A minibinder against a DUF1990 domain-containing protein

The target is a DUF1990 domain-containing protein from Actinomycetes, with the sequence: MRDLTYSDVGMTAKSGPTPPGFHVLRLRTSLGLGTYDRAAEALFGWGMHRATPLIRVSNDTPHAAPGVRVLLRAGPLRAPCQVVWTVDEKHRTGFAYGTLAGHPECGEEAFVLERLPDNSTDFVIVAISRPSAWYTKALGPGGRLLQQAVARRYAQSLRRLARTT

The starting binder has the sequence: MLELLERYATDDGIRYFFRFDGVSIYSEGTEDEQDITIKADASDEQVERADAAFAAFVAEVLAR

All structures and binding effects described here are computed, not measured, and may be mistaken.

With E48→Q applied to the binder, binding to the target is predicted to stay about the same. Position 48 lies on the binder's helix, where glutamate and glutamine both rest against target Q156. The two have similar shapes, so this contact apparently does not need the charge. The starting design is kept.

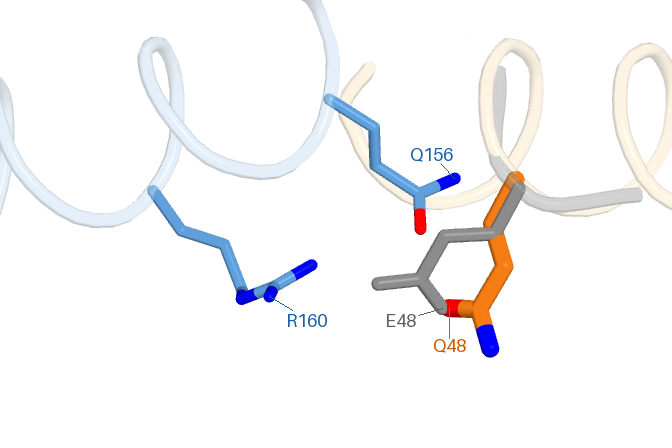
Binder swap E48→Q near target Q156 and R160, with the old side chain in gray, the new one in orange and target residues in blue. Dashes in these pictures mark polar contacts in a single prediction; a bond that most other predictions lack is treated as absent in the text.

Against the target, the Q34→V mutant is predicted to perform better than the starting design. Position 34 belongs to the binder's fourth strand, which pairs with a target strand through backbone hydrogen bonds. Glutamine lies against target L25 and R144 and hydrogen-bonds to Q148 and the backbone of R144. Valine gives up those polar links, keeps the backbone bonds to target V24 and R26, and nestles against L25 and Q148.

Nearby, binder D32 and E33 come to touch target H23 and V24, while binder I36 trades target L25 for R152. Binder Y16 and S27 lose their respective contacts with target L145 and Q148. A compact, strand-favoring side chain may steady the pairing enough to outweigh the lost hydrogen bonds. V34 is carried forward.

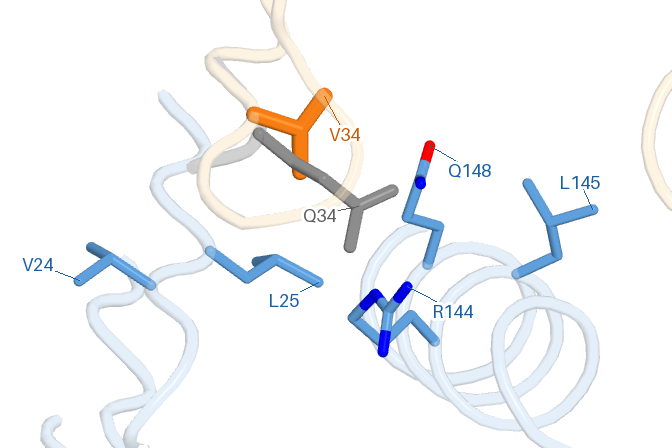
Binder swap Q34→V among target V24, L25, R144, L145 and Q148.

The complex between the target and the G13→V, I14→V, D35→E mutant is modelled as tighter than that of the best design so far. Binder positions 13, in a loop, and 14, in the second strand, have no lasting contact with the target before or after. On the pairing strand, D35 forms a salt bridge with target R26, whereas E35 only grazes it.

Binder I36 returns from target R152 to L25, and binder I38 shifts its packing from target T29 to R152. Binder D44 gains contact with target R160, while binder F54 leaves target L145. These exchanges do not clearly explain the gain, and no single swap can be credited. All three are carried forward.

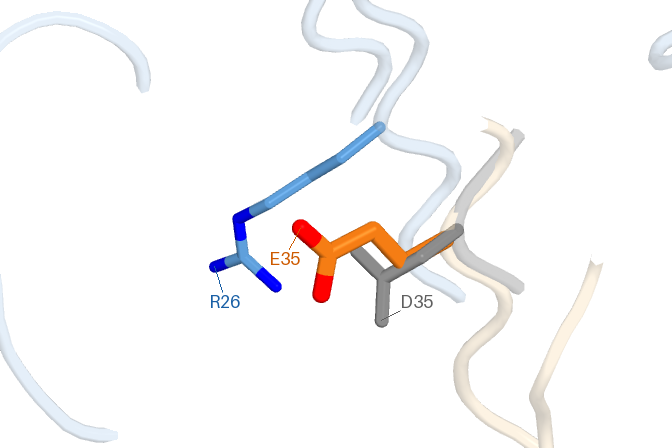
Binder swap D35→E beside target R26.

The V34→I mutant's predicted binding falls far below that of the best design so far. Valine fits against target L25 and Q148 while its backbone pairs with the target strand, but with isoleucine the binder cannot be placed reliably. Isoleucine is only one carbon larger, which suggests a site sensitive to shape. Size alone is an incomplete explanation, since the starting design accommodates the longer glutamine. V34 stays.

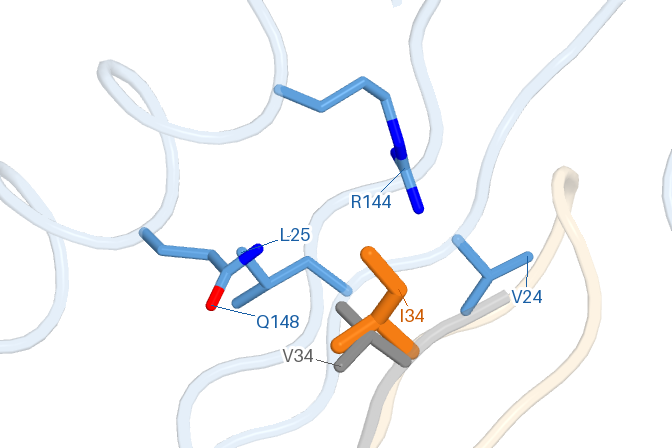
Binder swap V34→I with target V24, L25, R144 and Q148.

With D51→E applied, binding is expected to be greatly reduced. From the binder's helix, aspartate lies against target R152 and Q156, forming a salt bridge with the first and a hydrogen bond with the second. Glutamate merely leans on Q156. The charge is unchanged, so the extra methylene probably carries the carboxylate out of position for these partners. D51 is retained.

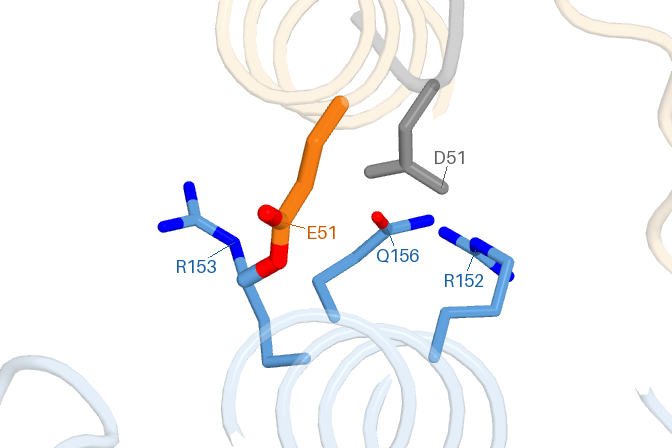
Binder swap D51→E with target R152, R153 and Q156.

Against the target, the E33→M mutant is computed to do better than the best design so far. Both side chains extend from the pairing strand to touch target V24, and methionine plausibly makes a better neighbor for that nonpolar residue than a charged glutamate does. Elsewhere, binder V47 gains contact with target R159, and binder I36 loses contact with target L25. M33 is carried forward.

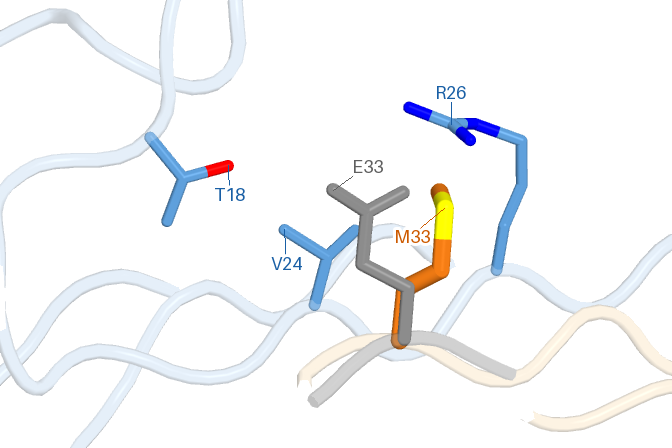
Binder swap E33→M with target T18, V24 and R26.

The complex with the E48→P mutant is predicted to be far weaker than that of the best design so far. Binder E48 by now forms a salt bridge with target R160, while proline makes no persistent contact. Binder A42 also loses its backbone hydrogen bond to target R159, and binder D44 and V58 no longer rest on target R160 and L145. Proline lacks the amide hydrogen that helical bonding needs, so these scattered losses may reflect a disturbed helix. E48 stays.

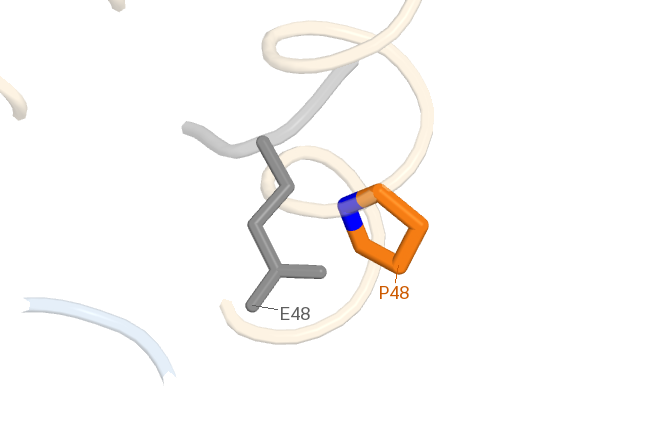
Binder swap E48→P, with the previous binder laid onto the mutant's pose.

The E31→T, D51→N, V58→I mutant's modelled binding underperforms the best design so far by a wide margin. At binder loop position 31, a backbone hydrogen bond moves from target H23 to R144. On the helix, D51 has salt bridges to target R152 and R153 and a hydrogen bond to Q156, but neutral N51 only brushes R152 and Q156. Binder I58 loses the contact that valine makes with target L145.

Binder I36 and E48 gain contacts with target L25 and Q156, evidently too little to compensate. Removing the charge at position 51 is a plausible cause, though its effect cannot be separated from the other swaps. None is kept.

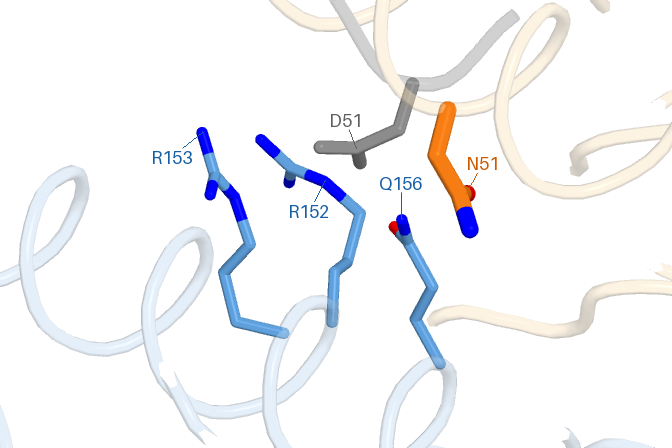
Binder swap D51→N with target R152, R153 and Q156.

With V34→E, E35→G and A40→V applied, predicted binding drops sharply. All three lie on the pairing strand, where V34 sits against target L25 and Q148, and E35 and A40 lightly touch target R26 and R159. The mutant has no dependable modelled position, so its contacts are unknown. A charge beside target L25 and a flexible glycine within the strand could each do harm, but the blame cannot be divided. The swaps are dropped.

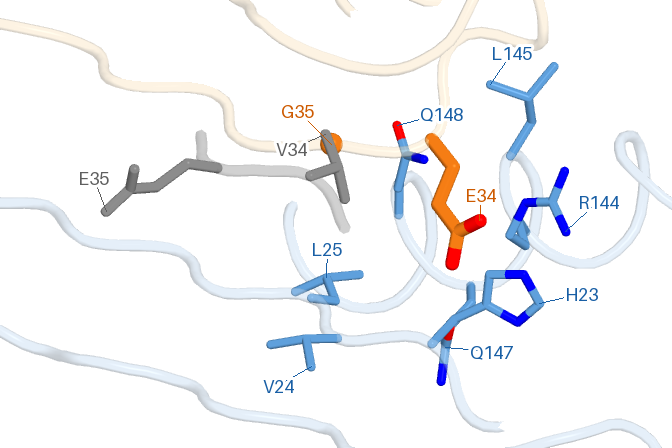
Binder swaps V34→E and E35→G, laid onto the earlier design's pose, near target H23, V24, L25, R144, L145, Q147 and Q148.

Against the target, the V34→P mutant is predicted to fare far worse than the best design so far. Valine's backbone bonds to target V24 and R26, whereas the mutant yields no trustworthy arrangement of the complex. Proline cannot donate a backbone hydrogen bond and fits poorly within a strand, so it probably interrupts the pairing. V34 remains.

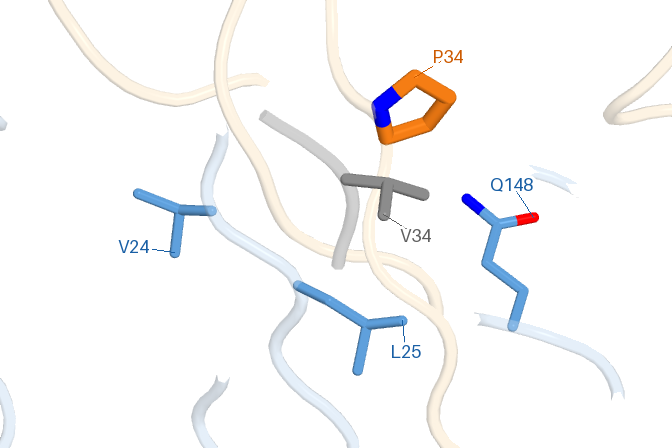
Binder swap V34→P with target V24, L25 and Q148.

The complex between the target and the M33→L mutant is expected to be much less tight than that of the best design so far. Methionine lies against target V24, but with leucine the binder's placement becomes uncertain, and the contacts do not show why. Nonpolar character is evidently not enough. Glutamate and methionine are both accommodated and both unbranched at the gamma carbon, so leucine's fork there may be the difficulty. M33 is retained.

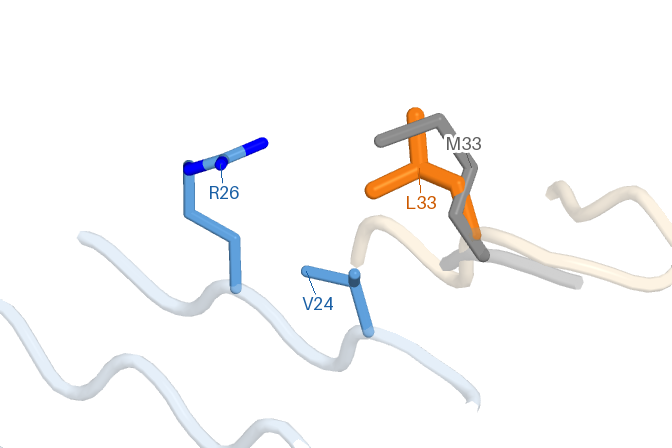
Binder swap M33→L with target V24 and R26.

The D32→L mutant's computed binding trails far behind the best design so far. D32 sits in the loop leading into the pairing strand and shares a backbone hydrogen bond with target V24. With leucine, no reliable docking emerges. Leucine could in principle make the same backbone bond, so aspartate may matter by shaping the loop, as it often does in turns. D32 stays.

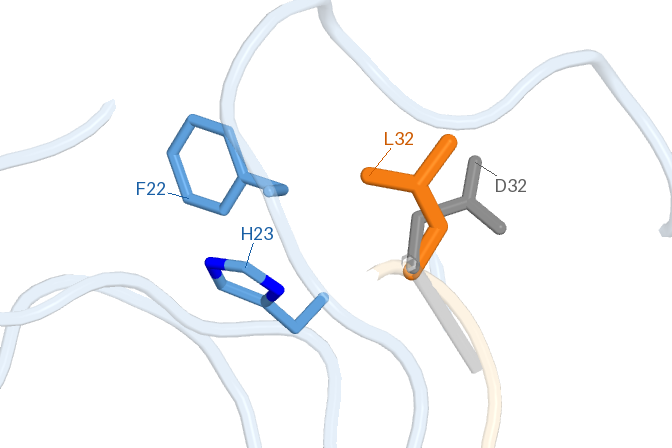
Binder swap D32→L near target F22 and H23.

With T37→Y, I38→Y and E48→S applied, binding is predicted to be severely reduced. On the pairing strand, T37 skims target R28, while I38 hydrogen-bonds through its backbone to target R28 and T29 and rests against R152. On the helix, E48 pairs with target R160. The mutant cannot be positioned with any certainty. Bulky rings may crowd the strand, and serine cannot form the salt bridge, but neither effect is isolated. None of the swaps is kept.

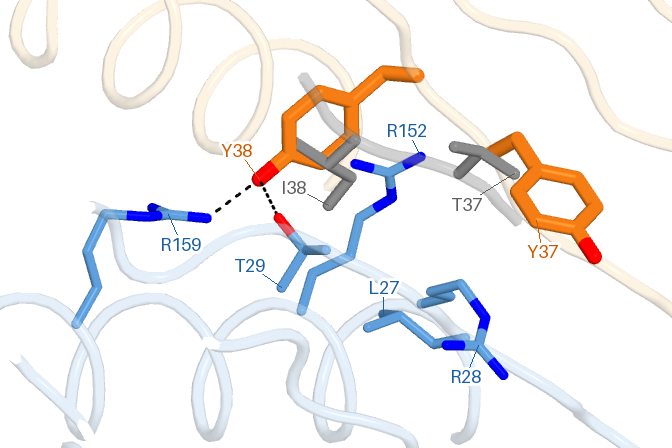
Binder swaps T37→Y and I38→Y with target L27, R28, T29, R152 and R159.

Against the target, the V34→M mutant is modelled as performing far worse than the best design so far. Valine's fit against target L25 and Q148 gives way to an ill-defined complex. Methionine is nonpolar but longer and lacks valine's branching. Together with the isoleucine result, this suggests that the site favors valine's particular compact shape. V34 is kept.

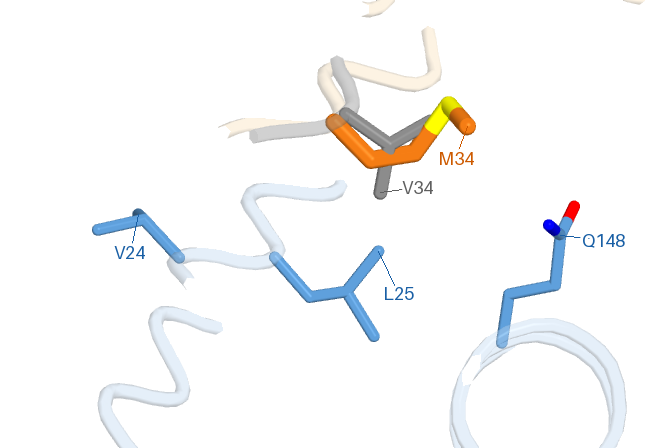
Binder swap V34→M with target V24, L25 and Q148.

The complex with the D32→L, D44→A, F54→V mutant is predicted to be much weaker than that of the best design so far. Before the swaps, binder D32 bonds to the backbone of target V24. On the helix, D44 forms salt bridges with target R159 and R163 and touches R160, and F54 lies against target R152. Afterwards there is no credible placement to examine. D32→L causes a large predicted loss by itself, so this mutant says little about the other two positions. All three swaps are discarded.

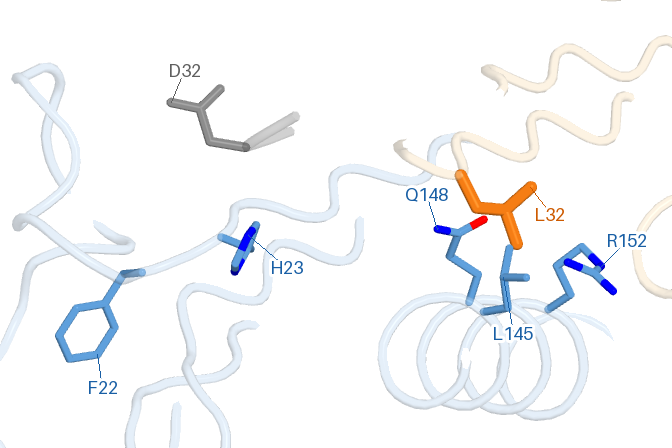
Binder swap D32→L, with the mutant laid onto the earlier design's pose and target F22, H23, L145, Q148 and R152 drawn.

The I38→T, F54→Q, L62→V mutant's predicted binding falls far short of the best design so far. On the strand, T38 keeps the backbone pairing with target R28 but loses isoleucine's contacts with T29 and R152. On the helix, Q54 hydrogen-bonds to target R152 where phenylalanine lay against it, and the shorter V62 no longer reaches target L145.

Binder T37 and E48 gain contact with target R28 and Q156, but binder I36, D51 and V58 lose their packing against target L27, Q156 and L145, respectively. Smaller or more polar side chains appear collectively to thin the nonpolar interface. The swaps are not kept.

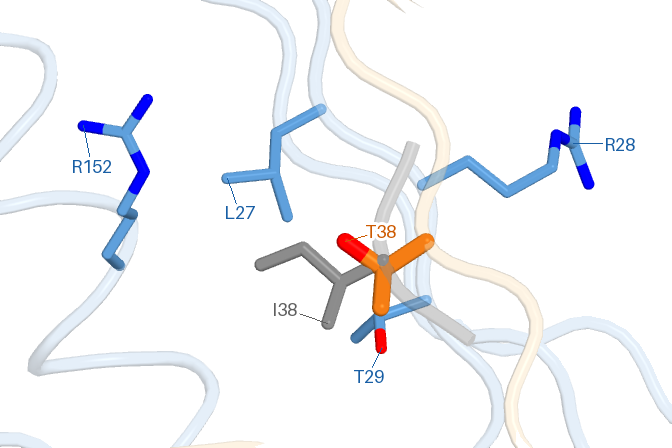
Binder swap I38→T with target L27, R28, T29 and R152.

The best design overall carries G13→V, I14→V, E33→M, Q34→V and D35→E. It is predicted to bind far better than the starting design, with a confidently modelled interface. Its sequence is: MLELLERYATDDVVRYFFRFDGVSIYSEGTEDMVEITIKADASDEQVERADAAFAAFVAEVLAR

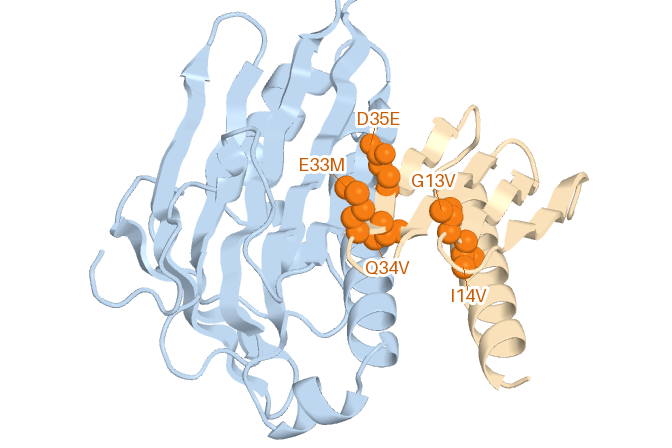
The whole final complex, with the target in pale blue, the binder in pale orange and side chains that differ from the start as orange spheres.

For this target, the predictions favor a binder that pairs its backbone with target V24, R26 and R28, here through binder positions 32, 34, 36 and 38. They prefer aspartate in the loop at 32, a flexible methionine at 33 against target V24, and a compact valine at 34 against target L25 and Q148. Isoleucines at 36 and 38 add nonpolar contact with target L27, Q148 and R152, although neither is tested alone.

The predictions also favor an intact helix that offers acidic side chains to the target's arginines. Binder D51 meets target R152 and R153, where aspartate's short reach appears important. Binder D44 meets target R159 and R163, and binder E48 meets target R160, though glutamine at 48 does about as well in the starting design. Nonpolar binder residues complete this face, with V47 against target R159, F54 against target R152, and V58 and L62 against target L145.

The single swaps that the predictions disfavor are proline at binder position 34 or 48, isoleucine or methionine at 34, leucine at 32 or 33, and glutamate at 51. Combinations that remove the helix's acidic or nonpolar side chains also fare poorly. At positions 33, 34 and 51, preserving charge or nonpolar character is not enough, and predicted binding appears to depend on the side chain's length and shape.